# Minibinder variants against small ribosomal subunit protein bS6

The target is small ribosomal subunit protein bS6 from Caldilineaceae.

Target sequence: MEGAEAREYELVYILQPELNDDSINSFDTRLCDAIAAQGGADIVTEAWGKRNLAYPIKRYFEGYYILHRFQMPSNGTEEVERVLRFSEDVVRYLLMRSED

Starting binder sequence: MSKEEEKEIEKLIKEIAKFMAENQVDLSERDLRIEFKLAAKDFGIDAEKHLKKALKFYKEAKKKQ

This is the structural model for those sequences.
């Protein structure tokens, strides 16, 4: 094997609070499709709902929190983060490797 | 990293922990770790290096409420 092994990742992202359910679901589907396109698998999702932010950003005091856990080759992280960075609806995100 | 930079990072971590204690319902340790890691990314702080200290400051801030 060429050493490109799947790693376990945890992704938390926060969507701005004014989105309706259809917009939230549409973005999450696009994000999960991007994860799958990078070889991602076994996606487990925890939708935490609307929660207060620990501190405000862009005048938002709350947002929709979504957590995904999944396996993916480590070379896929850049593209997943690019999808999140280019969305104007994503207030904040963090992609973490779970083995820590 | 200089001792002055380390003191500035510690001060920032304490401020983050205070904001979390004041603005969030009581968080499980798992949720608290996630929230600190999110904040640490925004400030360019190494979350794993400072996590224990952040949890300590959070608990201290909660007791003062």
């Amino acid at each position: 094997m060429e050493g490109a092994e799947a790693r376990e990742y945890e992704l938390v992202y926060i969507l701005q609070p004014e989105l309706n359910d259809d917009s939230i679901n549409s973005f999450d589907t696009r994000l999960c499709d991007a994860i799958a396109a990078q070889g991602g698998a076994d996606i487990v999702t925890e939708a935490w709902g609307k929660r207060n932010l620990a501190y405000p950003i862009k005048r938002y005091f709350e947002g929709y929190y979504i957590l995904h856990r999944f396996q993916m080759p480590s070379n896929g992280t850049e593209e997943v983060e690019r999808v999140l960075r280019f969305s104007e609806d994503v207030v904040r995100y963090l992609l973490m490797r779970s083995e820590d | 990293m200089s001792k002055e930079e380390e003191k500035e990072i510690e001060k920032l971590i304490k401020e983050i922990a205070k904001f979390m204690a004041e603005n969030q319902v009581d968080l499980s340790e798992r949720d608290l770790r996630i929230e600190f890691k999110l904040a640490a990314k925004d400030f360019g702080i190494d979350a794993e290096k400072h996590l224990k200290k952040a949890l300590k400051f959070y608990k201290e801030a909660k007791k003062k409420q």

All structures and binding outcomes here are predictions drawn from a computed model of the interface, not measurements.

## The binder helices and the target's A54–Y55 loop

Variant 1 carries A39K in binder helix 2 and ranks lower than the starting design, which remains the baseline. A39 rests against the ring of target Y55, whereas the lysine cannot be placed with confidence. A long, charged side chain probably fits poorly where a methyl group meets an aromatic surface.

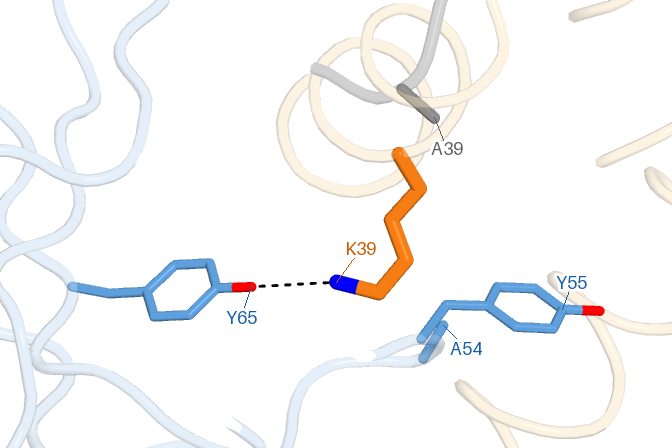
Binder mutation A39K beside target A54, Y55 and Y65, with the old side chain in gray, the new one in orange and target residues in blue. Throughout, dashed lines are the polar contacts of just the one model drawn; the text follows the consensus of the predictions, so the two can differ.

Variant 2, I13V in helix 1, is predicted to bind more tightly and becomes the baseline. Neither isoleucine nor valine makes a lasting contact with the target, but binder N23 now packs against target A54. Removing a methyl group may let helix 1 settle differently against the target loop.

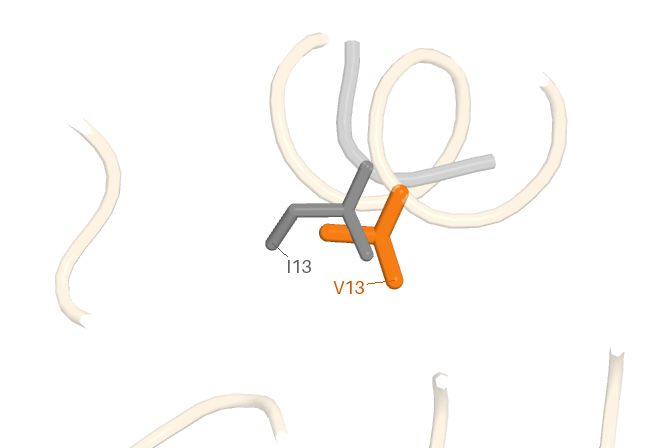
Binder mutation I13V, with no target residue near enough to be drawn.

Variant 3 introduces F19V in helix 1 and ranks lower, so the baseline keeps F19. The phenylalanine only grazes target A54 and Y55, while valine packs against Y55. Elsewhere, however, the backbone of binder L38 loses its hydrogen bond to target R92, which may outweigh the local gain.

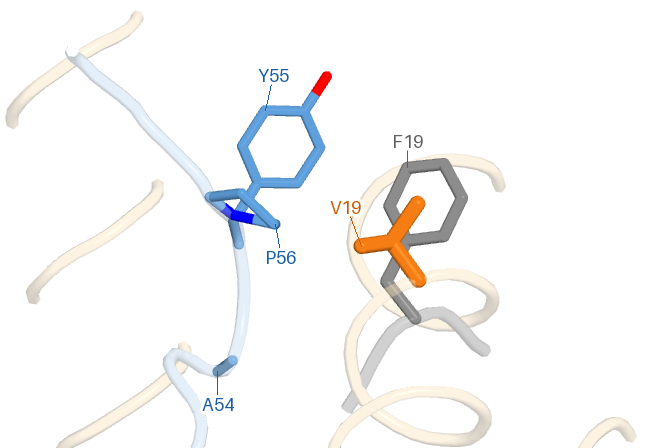
Binder mutation F19V with target A54, Y55 and P56.

With E48A in helix 3, variant 4 is predicted to bind more weakly and is set aside. Neither side chain steadily engages the target. Binder I16, F19 and K37 gain packing against target Y55, A54 and L94, respectively, but binder N23 loses its hydrogen bonds to target N52 and A54 and its packing on A54. The cost appears to be indirect, perhaps a shift in how helix 1 sits.

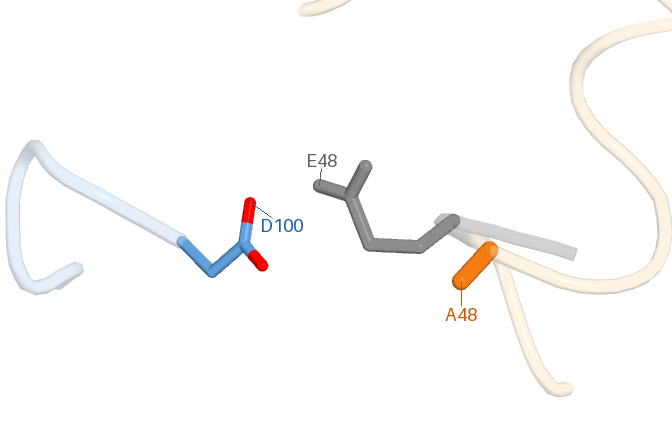
Binder mutation E48A with target D100.

Variant 5 places Q24F in the loop after helix 1 and ranks far lower, leaving the baseline as it is. Q24 hydrogen-bonds to the backbone of target N52 and lies against target L53 and A54. The phenylalanine has no well-defined position in the model. Its ring cannot replace the amide's hydrogen bond and may also be too bulky for the site.

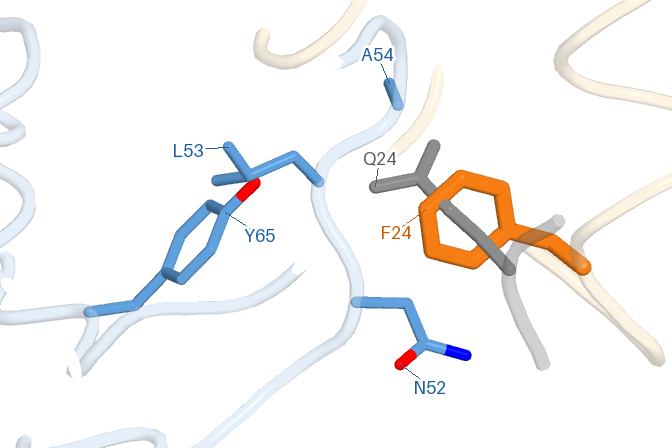
Binder mutation Q24F with target N52, L53, A54 and Y65.

Predicted binding is weaker for variant 6, F43V in helix 2, and the mutation is dropped. Both residues touch target Y55, although valine offers the tyrosine ring less surface. Binder I16 and F19 gain packing along target A54–P56, while binder N23 again loses its hold on target N52 and A54. Either the smaller side chain or this rearrangement could account for the result.

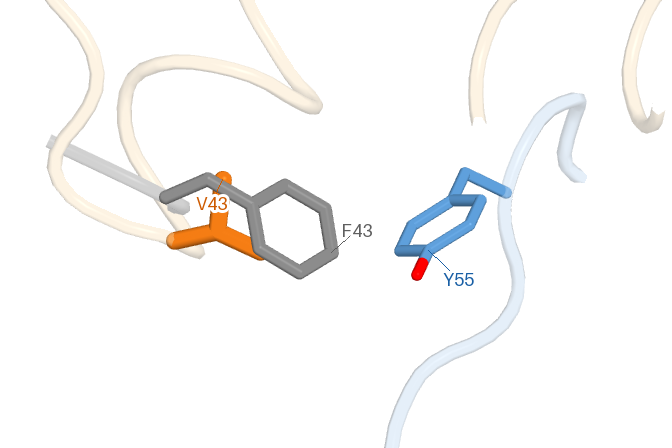
Binder mutation F43V with target Y55.

## Helix 2 along the target's strands

Variant 7 combines K41V and F43M in helix 2 with E48H in helix 3; it ranks lower, and none of the mutations is kept. K41 hydrogen-bonds to the backbone of target Y93 and packs against target L94, whereas valine merely brushes target R92 and L94. M43 still meets target Y55, and H48, like the glutamate, has no stable target partner. The helix 1 contacts rearrange as in variant 6. The lost lysine hydrogen bond is a plausible cause, but this variant cannot separate the mutations.

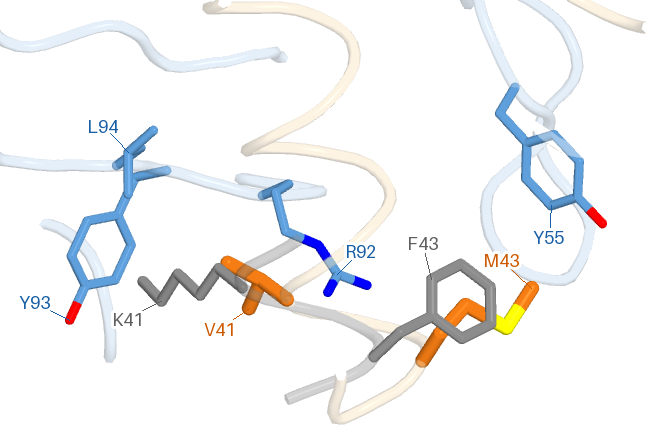
Binder mutations K41V and F43M with target Y55, R92, Y93 and L94.

Variant 8, D31E in helix 2, ranks higher, and the mutation joins I13V in the baseline. Aspartate and glutamate both lie against target W48 and form a salt bridge with target R51, so the contacts alone do not explain the gain. The extra methylene may let the carboxylate reach the arginine with less strain while covering more of the tryptophan ring.

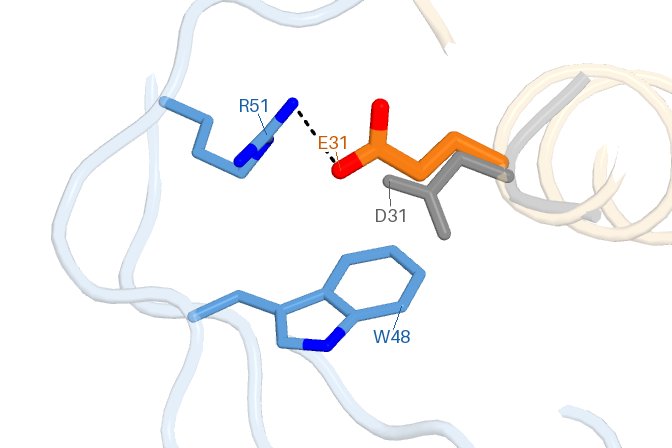
Binder mutation D31E with target W48 and R51.

Variant 9 carries K41I in helix 2, is predicted to bind more weakly, and is not retained. Isoleucine packs against target R92 and L94, but its side chain cannot donate the lysine's hydrogen bond to the backbone of target Y93. Binder N23 also loses its contacts with target N52 and A54, as binder I16, F19 and M20 gain packing on the target loop. The added nonpolar contact seems not to repay the lost hydrogen bonds.

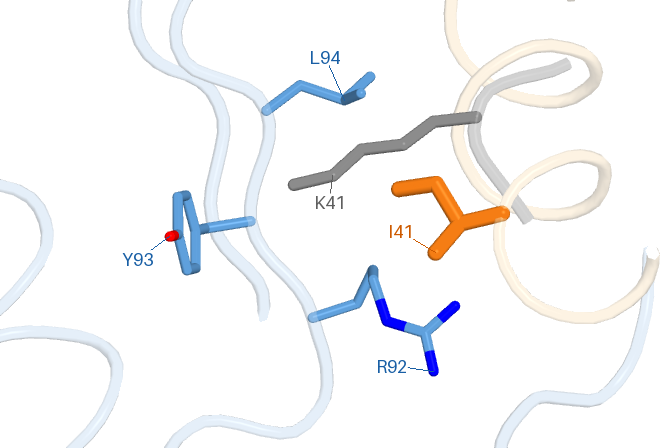
Binder mutation K41I with target R92, Y93 and L94.

## The interface rim and the positions beyond it

Variant 10, K49L in helix 3, ranks far lower, so the baseline keeps K49. Neither residue has a persistent target contact. Binder N23 loses its hydrogen bond and packing with target A54, and binder Q24 no longer rests on target L53, although binder I16, F19 and M20 gain loop contacts. These changes suggest an indirect effect but do not explain its size.

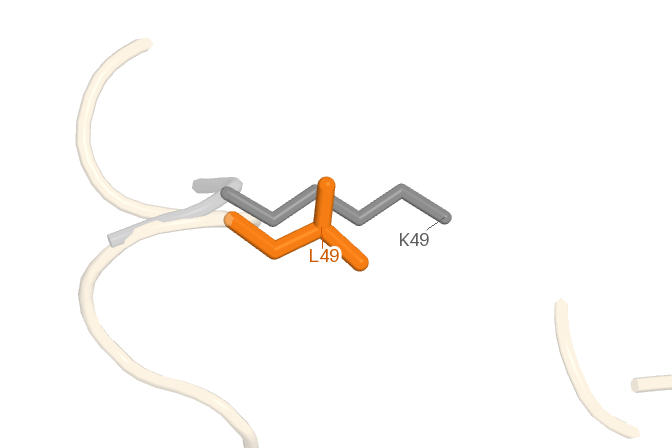
Binder mutation K49L, with no target residue close enough to show.

Variant 11 brings together F19V in helix 1, K37R in helix 2 and K63A in helix 3, and is predicted to bind more tightly. All three enter the baseline. V19 packs against target Y55, which F19 only skims. R37 settles on target M96, where K37 makes only glancing contact with target L94 and M96. Binder position 63 has no steady contact before or after, and binder L38 gains packing against target I14.

No single mutation can take the credit. F19V alone ranks lower on an earlier baseline, so either its effect depends on the surrounding sequence or the other mutations outweigh it.

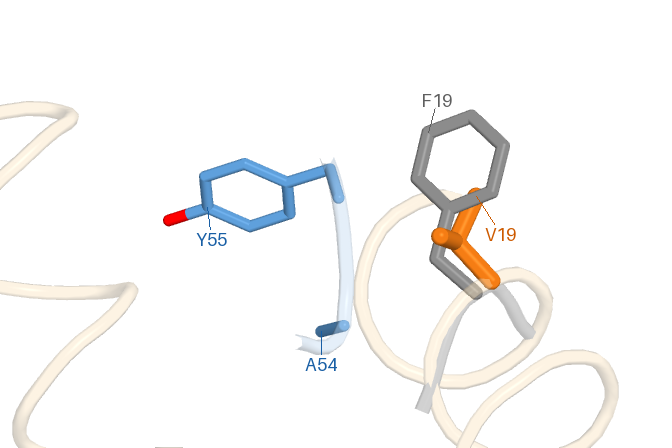
Binder mutation F19V with target A54 and Y55.

Variant 12, E5R in helix 1, ranks about the same and is not adopted. The charge reversal falls at a position with no regular target contact, which probably explains why it is tolerated. Binder L38 loses its contact with target I14 at no evident cost.

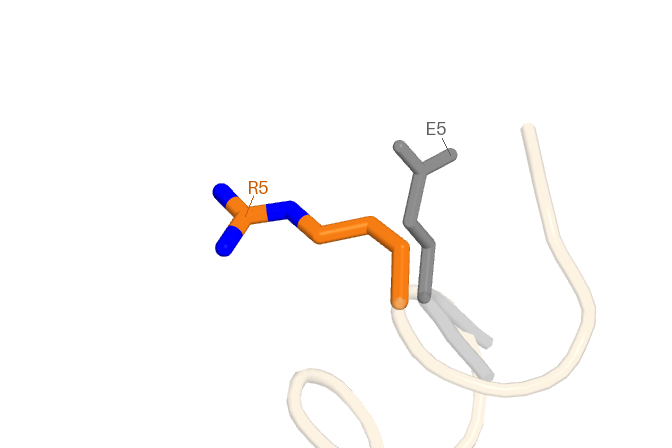
Binder mutation E5R, with no target residue near enough to be drawn.

## The binder loop and the center of helix 2

Variant 13 makes the loop mutation Q24A and is predicted to bind more weakly, so Q24 stays. Alanine still touches target A54 but gives up the hydrogen bond to the target N52 backbone and the packing on target L53. Hydrogen bonds from binder L38 to target R92 and from binder D42 to target Y55 also disappear, while binder I16, M20 and N23 gain packing on the target loop. With both a small and a large nonpolar replacement ranking lower, the glutamine's amide and reach appear to matter.

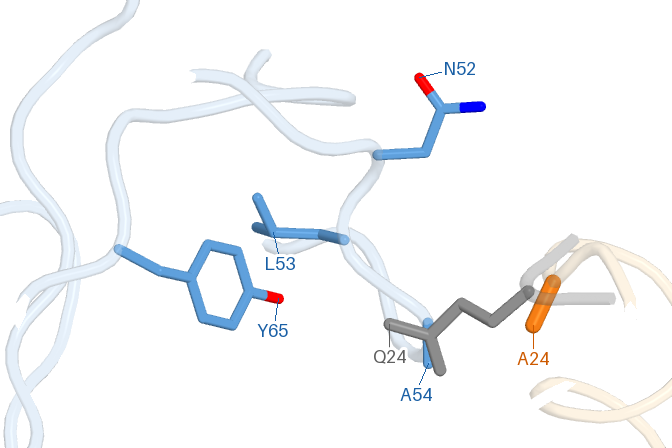
Binder mutation Q24A with target N52, L53, A54 and Y65.

Variant 14 combines A21V in helix 1, A39I in helix 2 and K64A in helix 3; it ranks lower and is discarded. I39 meets target Y55 as alanine does, and binder positions 21 and 64 have no steady contacts in either form. Binder L38 trades target I14 for target L94. Crowding at position 39 would agree with the A39K result, but the other mutations may contribute.

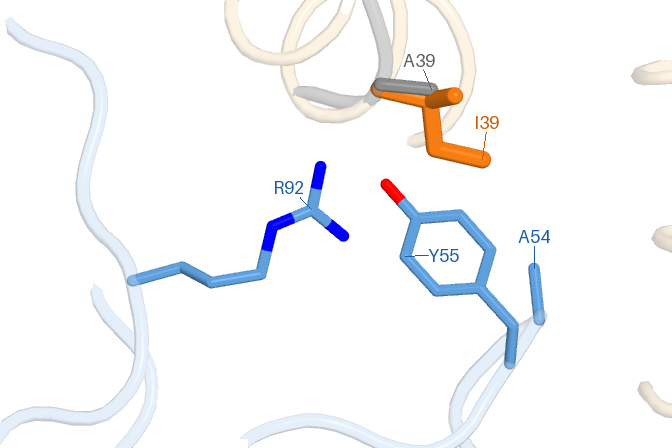
Binder mutation A39I with target A54, Y55 and R92.

Variant 15, L38W in helix 2, is predicted to bind far more weakly, and the baseline keeps the leucine. L38 sits among target V12, I14, R92 and Y93, with its backbone hydrogen-bonded to R92. Tryptophan keeps those neighbors, reaches target Y65 and L94, and hydrogen-bonds to the Y93 backbone in place of the R92 bond. Binder R37 gains contact with target L94, but binder K41 loses its own bond to Y93. The large indole may displace interactions that seat helix 2, so touching more of the target need not mean a better fit.

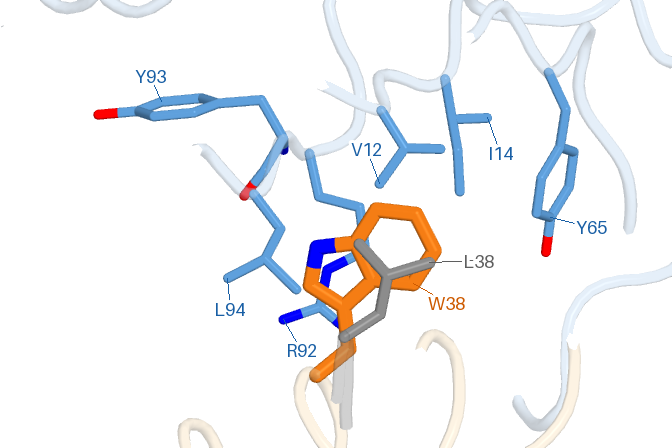
Binder mutation L38W with target V12, I14, Y65, R92, Y93 and L94.

## Helices 3 and 1 outside the contact surface

Variant 16 applies K49L in helix 3 to the current baseline and ranks about level with it, so the mutation is not kept. Position 49 again has no steady target contact, and only the packing of binder L38 on target I14 is lost. The large penalty of variant 10 does not recur with F19V, K37R and K63A present, which suggests that it depends on the sequence background.

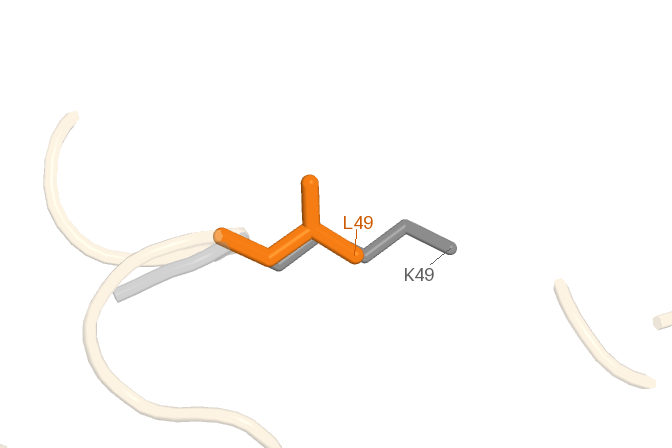
Binder mutation K49L, with no target residue within drawing range.

Predicted binding is essentially unchanged in variant 17, E22K in helix 1, and the baseline stands. Although position 22 directly precedes binder N23 and Q24, neither glutamate nor lysine holds a target contact there. Binder L38 once more loses target I14 without a clear effect.

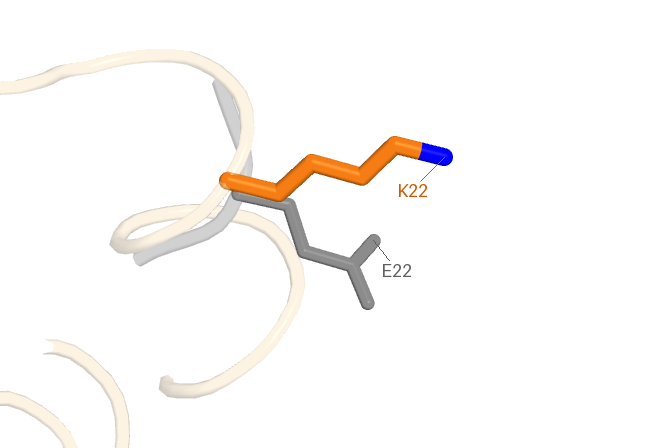
Binder mutation E22K, with no target residue close enough to show.

## The interface as a whole

The best design overall is variant 11, which carries I13V, F19V, D31E, K37R and K63A. It ranks far higher than the starting design, and its interface is modelled with confidence.

Final binder sequence: MSKEEEKEIEKLVKEIAKVMAENQVDLSERELRIEFRLAAKDFGIDAEKHLKKALKFYKEAKAKQ

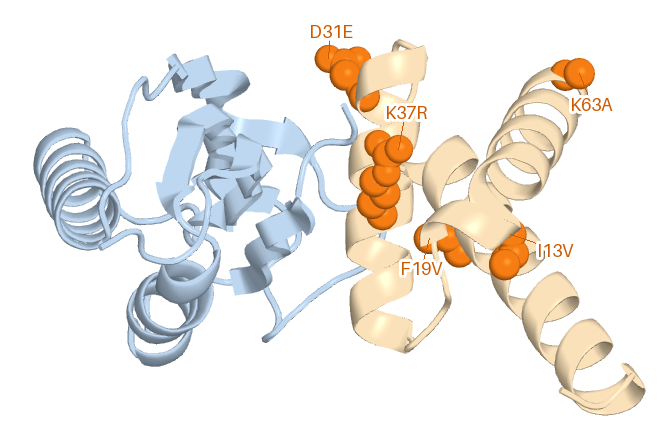
The final complex, with the target in pale blue, the binder in pale orange and the side chains that differ from the start as orange spheres.

The predictions favor a binder that lays helix 2 across the target's strands with moderately sized nonpolar residues at its center. Binder I34 covers target V12 and W48, and binder L38 fits among target V12, I14, R92 and Y93, where tryptophan is strongly disfavored. Charged residues surround this center. Binder R30, E31 and D42 form salt bridges with target E46, R51 and R92, respectively, although R30 also lies near the like charge of target R69. Binder E35 and D42 hydrogen-bond to target Y65 and Y55, and binder R37 rests on target M96. Among these surrounding positions, single mutations support glutamate over aspartate at 31, and lysine over isoleucine at nearby 41, where it bonds to the target Y93 backbone. Positions 30, 34, 35 and 42 are never varied, so their roles rest on the model alone.

At the target's N52–Y55 segment, the predictions favor binder amides that pair with the backbone, namely Q24 and, less directly, N23. Around target Y55 they favor a small residue at binder position 39 and phenylalanine over valine at 43, while valine at 19 is supported only in combination. The changes to avoid are added bulk at 38 or 39, nonpolar replacements at 24 or 41, and those that trade the hydrogen bonds of binder N23 for extra packing. Positions off the interface can also shift predicted binding, so each is best judged in the sequence that will carry it.